Q: A lone histidine sits among the aliphatic and charged side chains of this mostly helical site. The target is the pentacotripeptide-repeat region of a PRORP domain-containing protein from Manihot esculenta, and the binder is a 90-residue minibinder.

Target: MEESQLKPDLVTYSILINGMCKAGKINDAKELFSSLFENGLQPDVYVYSTIMKGLCQQGLMDEAYKVFKDMEKVGCLPNNCCYNIIIQGFLKHEDLPKASELIIEMVDKGFSADAATTELVVHLSLNNDLILRLLKVLARI

Starting binder: SRRSRRALIGLIKVMKRILDKWEKQLKNMSEKTKKRAREALEALMPQFVRSMRDFKKSGGGGKSKEDKKIKREYYSLRRRAKRLLKKLEE

The predicted pose of the binder on its target:
Amino acid sequence: MEESQLKPDLVTYSILINGMCKAGKINDAKELFSSLFENGLQPDVYVYSTIMKGLCQQGLMDEAYKVFKDMEKVGCLPNNCCYNIIIQGFLKHEDLPKASELIIEMVDKGFSADAATTELVVHLSLNNDLILRLLKVLARI
Amino acid sequence: SRRSRRALIGLIKVMKRILDKWEKQLKNMSEKTKKRAREALEALMPQFVRSMRDFKKSGGGGKSKEDKKIKREYYSLRRRAKRLLKKLEE
Repeated sequence: MEESQLKPDLVTYSILINGMCKAGKINDAKELFSSLFENGLQPDVYVYSTIMKGLCQQGLMDEAYKVFKDMEKVGCLPNNCCYNIIIQGFLKHEDLPKASELIIEMVDKGFSADAATTELVVHLSLNNDLILRLLKVLARI
Repeated sequence: SRRSRRALIGLIKVMKRILDKWEKQLKNMSEKTKKRAREALEALMPQFVRSMRDFKKSGGGGKSKEDKKIKREYYSLRRRAKRLLKKLEE
């Protein structure tokens, strides 16, 4: 008998967490994320980005930002996808100061806005001159 | 070229949603809002044009049904965007 039959591996956790986030079961997804550590596993960038996206979709922005900062602390550096996920979360929940800070940070690290982030920034720029200036920076790349 | 196609399709969808919404809202826009909309669309247009150029460079100007559909939609949206830019200046 193989040990993998007794405990889920990281791939299994990734699939389950993603499925629960897509089903809107964020509390179940958070429980699985926590149990991943209890079983001696460490999340990769994909698992971190998956739980972050689920938290953002539920409006749990403080928790999503904590996950974003925690991954830096453990040496799992946020990639382009992570930045776009967290920025979109703050834009959708109208925390424009935080979103602007993260957009500047994203650009400074050589990353760029994806299509969804671009669309949000474009629409918000109609009512905010800072966001319009940030759009000009993002679109230049 | 799969990346270039995906990027272009993404921008096509975004441009379509922007134009659909702003064309309907145009007559209700204040002069300040019109100015911001013009500047935003002007900022986005070079990226939109570059995405098509990158698609063509990666062989995306080919003969497939899907590629032909992408090109038609791109040029249609580019024309709509230019018309909206003119209206935002009026």

How should the results be read?

A: Every structure and binding effect here, however believable, is computed rather than measured. Residues numbered above 100 belong to the target, the rest to the binder. Each variant is compared with the parent sequence, the best design so far.

Q: What does Thr33Val + Ala43Leu do? In the binder's second helix, Thr33 rests against Leu126 and Ala43 against Lys136.

A: The modelled interaction gets much weaker. Val33 keeps its partner and Leu43 adds Leu135, so the contacts don't explain the loss.

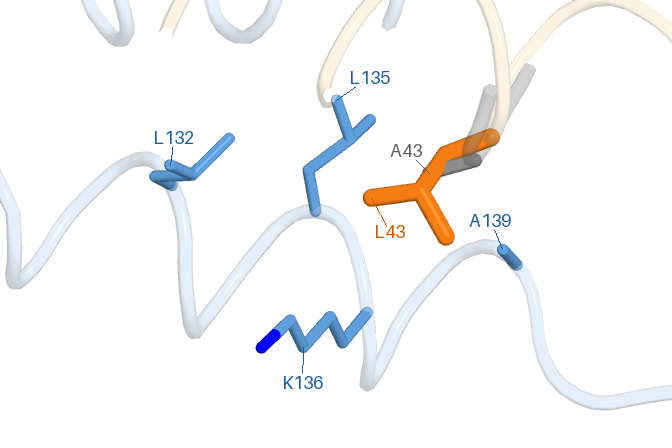
Ala43Leu near Leu135 and Lys136, with the old side chain gray, the new one orange and target residues blue. In every panel, a dashed line is a polar contact in that particular model; a bond that most other predictions lack is treated as absent in the text.

Q: And Thr33Val + Arg36Asn + Val49Asp? Thr33 meets Leu126, while Val49 has no lasting partner. Arg36 touches Leu126, Asn127 and Leu132, bonds to Leu126's backbone and pairs with Asp129.

A: The calculation favors this variant, which becomes the parent sequence. Asn36 hydrogen-bonds to Asp129 and the backbone of Ser125 and Leu126, and Lys32 takes over the salt bridge to Asp129. A short amide may suit this helix end, though no edit is isolated.

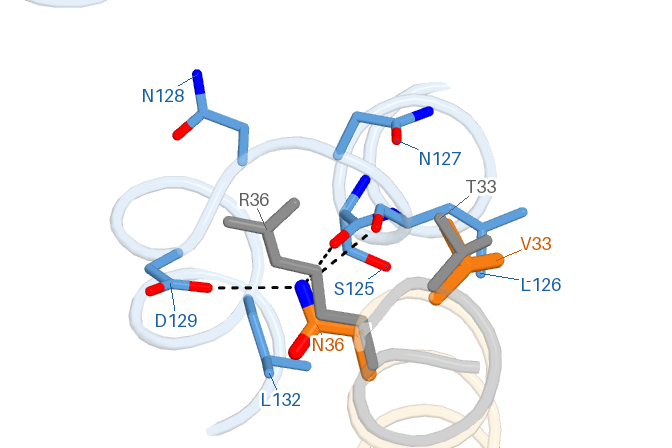
Arg36Asn and Thr33Val beside Ser125, Leu126 and Asp129.

Q: What about Val14His + Arg17Tyr + Arg50Met? In the first helix, Val14 touches Ala115 and Glu119, and Arg17 pairs with Glu119. Arg50 hydrogen-bonds to Ala139's backbone.

A: It is strongly disfavored by the calculation. His14 keeps the same neighbors, Tyr17 lies against Glu119 and His123, and Met50 only grazes Ile141. Losing both arginines' polar bonds may cost something, as may crowding at 14.

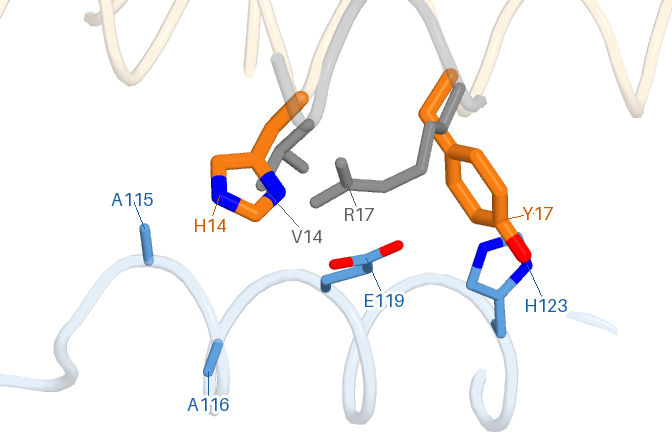
Val14His and Arg17Tyr near Ala115, Glu119 and His123.

Q: How does Val14Ala + Lys21Ser fare? Val14 sits against Ala115 and Glu119, while Lys21 now just brushes His123.

A: The modelled interaction gets stronger, and both edits are carried forward. Ala14 keeps Glu119 and Ser21 stays marginal. Leu11 gains Ala115, Ile18 gains Glu119 and Ala43 gains Leu135, suggesting that smaller side chains let the helices settle closer.

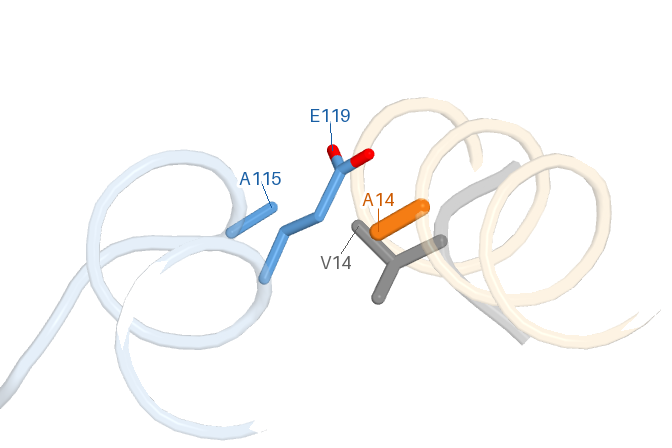
Val14Ala facing Ala115 and Glu119.

Q: Consider Ile18Leu + Glu39Lys. Ile18 spans Glu119, Val122 and His123, and Glu39 touches Leu132 and pairs with Lys136.

A: A much weaker modelled interaction follows. Leu18 retains only Val122, Trp22 stops resting on His123, and Lys39 puts positive charge beside Lys136. Poorer packing and repulsion could both contribute.

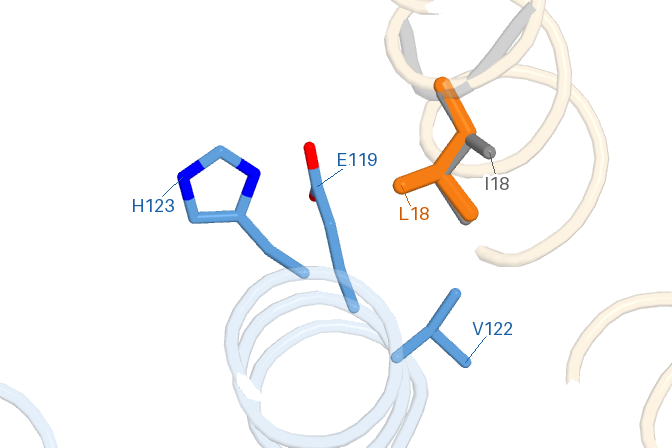
Ile18Leu near Glu119, Val122 and His123.

Q: What happens with Arg3Lys + Ser4Ala? Neither residue, early in the first helix, has a regular target partner.

A: The modelled interaction is essentially unchanged, and the parent sequence stays. The replacements also remain clear of the target, presumably too distant to matter.

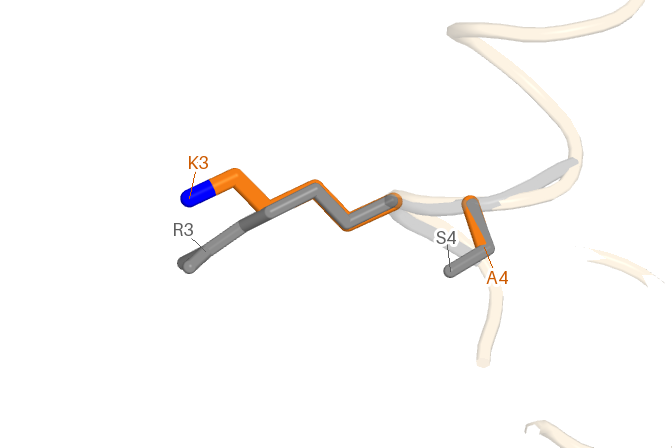
Arg3Lys and Ser4Ala, with no target residue near enough to draw.

Q: And Asn36Ser + Arg50Leu? Asn36 bonds to Ser125, Leu126 and Asp129, and Arg50 to the backbone of Ala139 and Ile141.

A: The calculation strongly disfavors the pair and cannot place the binder reliably, so new contacts are unknown. Serine may be too short to replace the amide's bonds, and leucine's side chain cannot hydrogen-bond.

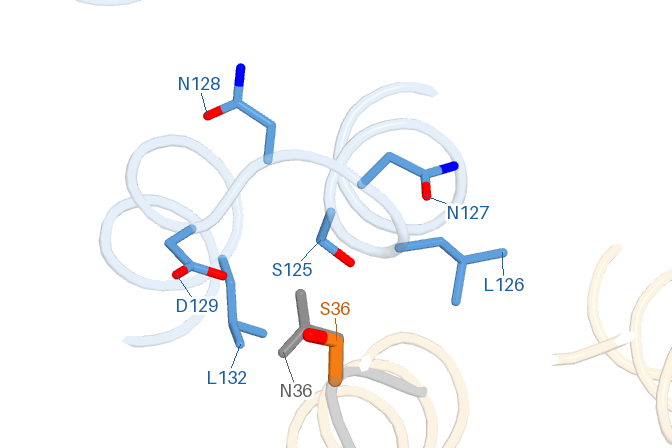
Asn36Ser laid onto the parent sequence's pose, near Ser125, Leu126 and Asp129.

Q: What of Arg17Ala + Glu39Arg? These residues form salt bridges with Glu119 and Lys136, respectively.

A: The modelled interaction weakens sharply. Ala17 hardly reaches Glu119 or His123, and Arg39 keeps Leu132 but sits close to Lys136. Both positive replacements at 39 accompany large losses, which points to repulsion.

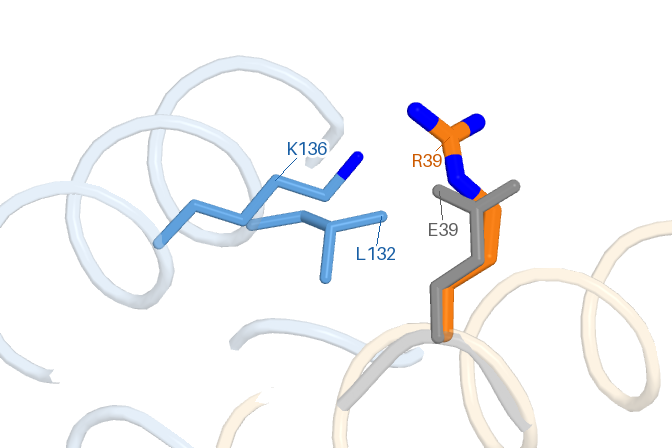
Glu39Arg beside Leu132 and Lys136.

Q: How about Ile18Val + Asn36Glu? Ile18 covers Glu119, Val122 and His123, while Asn36 bonds to Ser125, Leu126 and Asp129.

A: This is heavily disfavored by the calculation, with no trustworthy placement. Glutamate lacks the amide's hydrogen-bond donor and would bring negative charge toward Asp129, while valine may leave a gap.

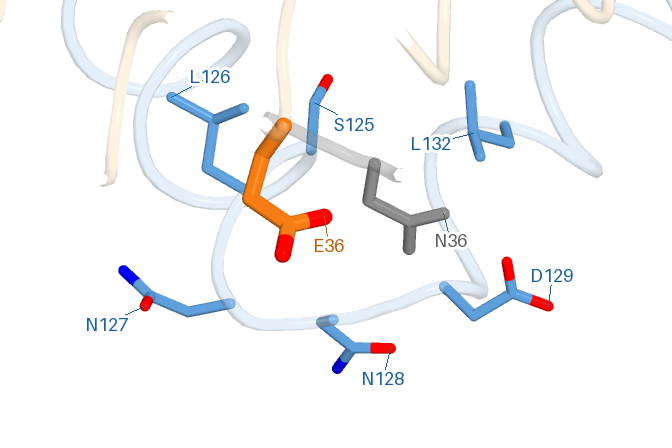
Asn36Glu near Ser125, Leu126 and Asp129.

Q: Take Lys32Arg + Arg50Tyr. Lys32 pairs with Asp129, and Arg50 bonds to the backbone of Ala139 and Ile141.

A: The calculation sees little difference, and neither edit is kept. Arg32 preserves the salt bridge, Tyr50 leans on Ile141, and Gln47 gains Ala139 and a hydrogen bond to Leu138's backbone. These may offset Arg50's lost bonds.

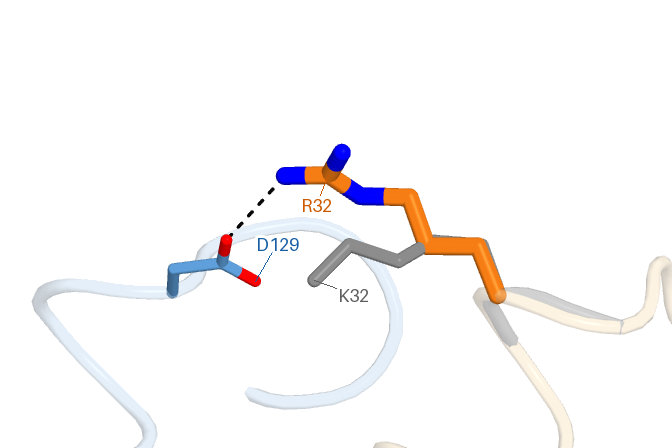
Lys32Arg beside Asp129.

Q: What does Glu39Val + Gln47Tyr do? Glu39 meets Leu132 and Lys136, while Gln47 only skims Ala113, Thr118 and Ala139.

A: The modelled interaction gets weaker. Tyr47 bonds to Ala113's backbone and rests on Thr118, but Val39 keeps only Leu132. The missing salt bridge may outweigh the gains.

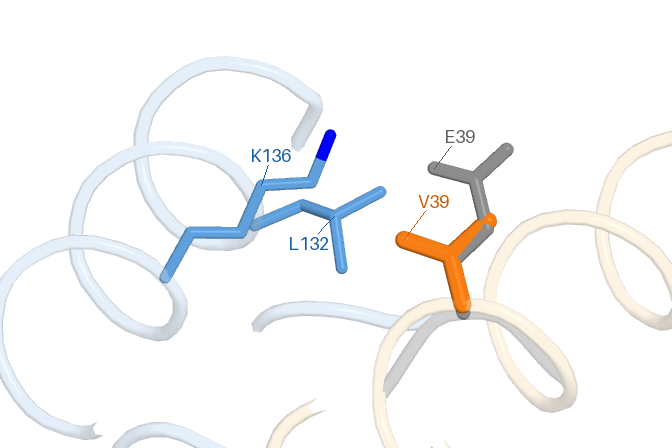
Glu39Val near Leu132 and Lys136.

Q: And Leu11Phe + Pro46Ile? Leu11 touches Ala115, while Pro46, in the second helix, has no stable target contact.

A: Favored by the calculation, this becomes the parent sequence. Phe11 covers Asp114, Ala115 and Thr118, and Ile46 reaches Ala139 and Ile141. Leu44 gains Val122, Gln47 gains Ala139 and Glu39 lies closer against Lys136, though Trp22 loses His123. Broader nonpolar contact probably helps, and removing proline may steady the helix.

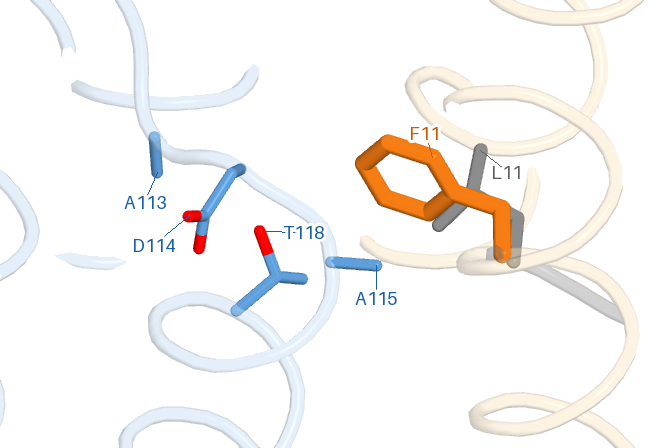
Leu11Phe against Asp114, Ala115 and Thr118.

Q: What about Phe11Asp + Trp22Ile? Phe11 lies over Asp114, Ala115 and Thr118, and Trp22 over Val122 and Leu126.

A: A weaker modelled interaction results. Asp11 scarcely meets Ala115 and Ile22 loses steady contact. Ala14, Ile18 and Val33 also give up Glu119, His123 and Leu126, respectively. The large rings apparently fill space that these replacements cannot.

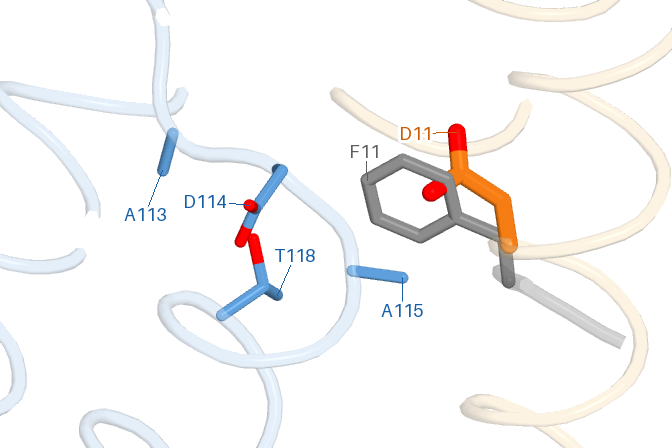
Phe11Asp near Asp114, Ala115 and Thr118.

Q: How does Lys32Ala + Ala43Phe fare? Lys32 pairs with Asp129, and Ala43 touches Leu135.

A: The modelled interaction holds about level, so the parent sequence stays. Phe43 nestles among Val122, Leu135, Leu138 and Ala139, while Ala40 gains Val122 and Arg50 gains Ile141. However, Asp129 loses its bonds to positions 32 and 36, and Glu39 loses Lys136. Nonpolar gains seem to balance polar losses, so bulk alone cannot explain the earlier Leu43 result.

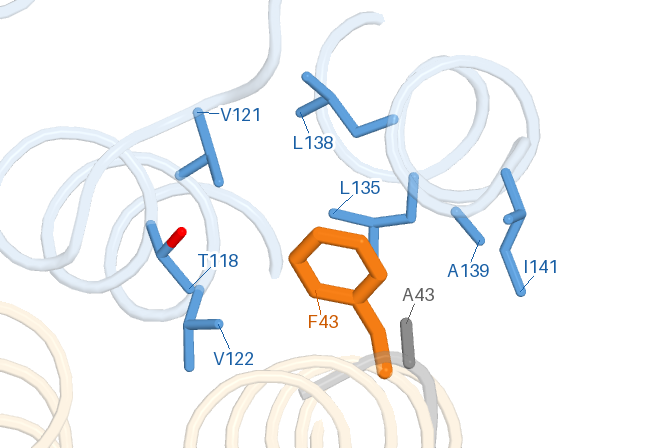
Ala43Phe among Val122, Leu135, Leu138 and Ala139.

Q: Consider Asn36Tyr + Ala40Ile. Asn36 bonds to Ser125, Leu126 and Asp129, and Ala40 lightly contacts Val122, Ser125, Leu132 and Leu135.

A: The calculation strongly disfavors it and finds no dependable arrangement. Two larger side chains may overcrowd this spot, and the amide's bonds would go too.

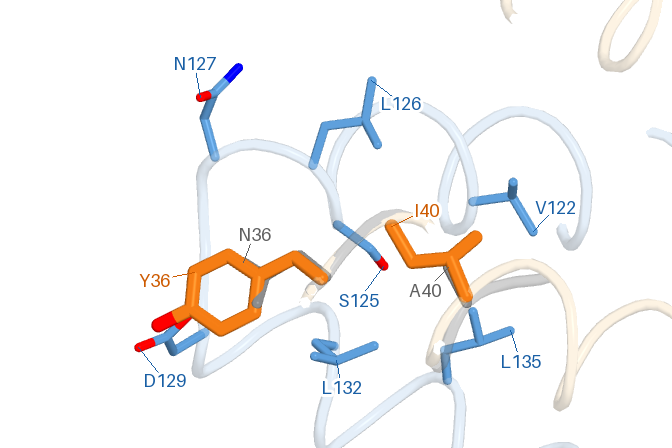
Asn36Tyr and Ala40Ile laid onto the parent sequence's pose, near Val122, Ser125, Leu126 and Leu132.

Q: What happens with Arg17Tyr + Gln47Leu? Arg17 pairs with Glu119, and Gln47 rests against Ala139.

A: The modelled interaction hardly shifts, and neither edit is kept. Tyr17 lies on Glu119, Ile18 loses that contact, and Leu47 keeps Ala139. The salt bridge looks replaceable here, hinting that His14 or Met50 weighed more in the earlier Tyr17 variant.

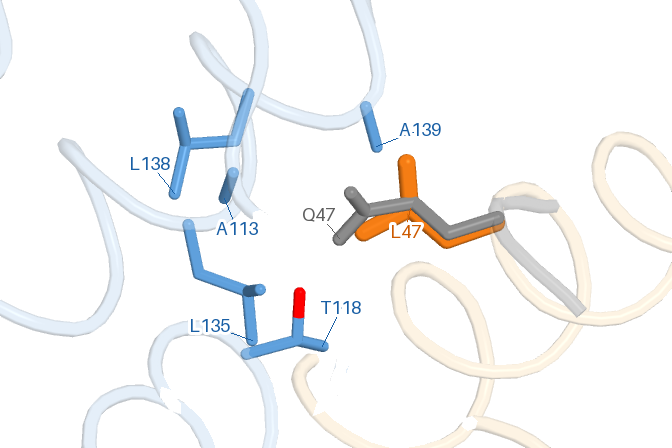
Gln47Leu near Leu138 and Ala139.

Q: Which design comes out best overall?

A: The one carrying Leu11Phe + Val14Ala + Lys21Ser + Thr33Val + Arg36Asn + Pro46Ile + Val49Asp. Its modelled interaction is much stronger than the start's, and its interface is confidently predicted.

Best design: SRRSRRALIGFIKAMKRILDSWEKQLKNMSEKVKKNAREALEALMIQFDRSMRDFKKSGGGGKSKEDKKIKREYYSLRRRAKRLLKKLEE

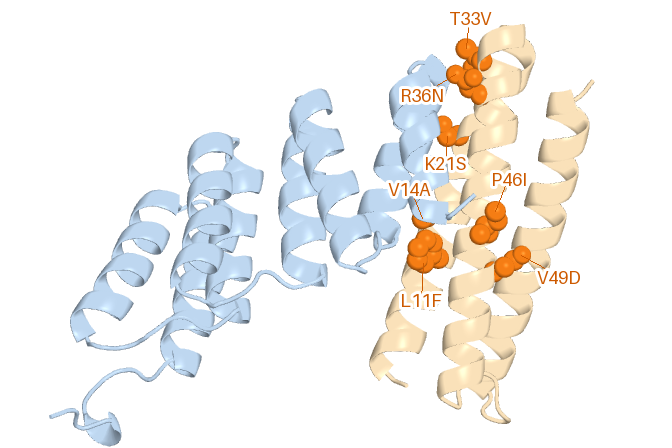
The whole final complex, with the target pale blue, the binder pale orange and side chains that differ from the start as orange spheres.

Q: What does this target want from a binder?

A: The predictions favor broad nonpolar contact with well-placed polar partners, though edits always come in groups, so individual credit is inferred. On the first helix, they favor an aromatic at 11 over Ala115 and Thr118, a small residue at 14, and Ile18 and Trp22 along Val122 and Leu126. On the second, they favor Asn36 bonding to Asp129 and the backbone of Ser125 and Leu126, an acid at 39 facing Lys136, and nonpolar residues at 33, 44 and 46 against Leu126, Val122 and Ile141.

Positions 17, 32, 43, 47 and 50 accept some alternatives, apparently when other contacts compensate. The predictions argue against positive charge at 39, trading the rings at 11 and 22 for smaller side chains, enlarging 36 and 40 together, and swapping Asn36 for serine or glutamate.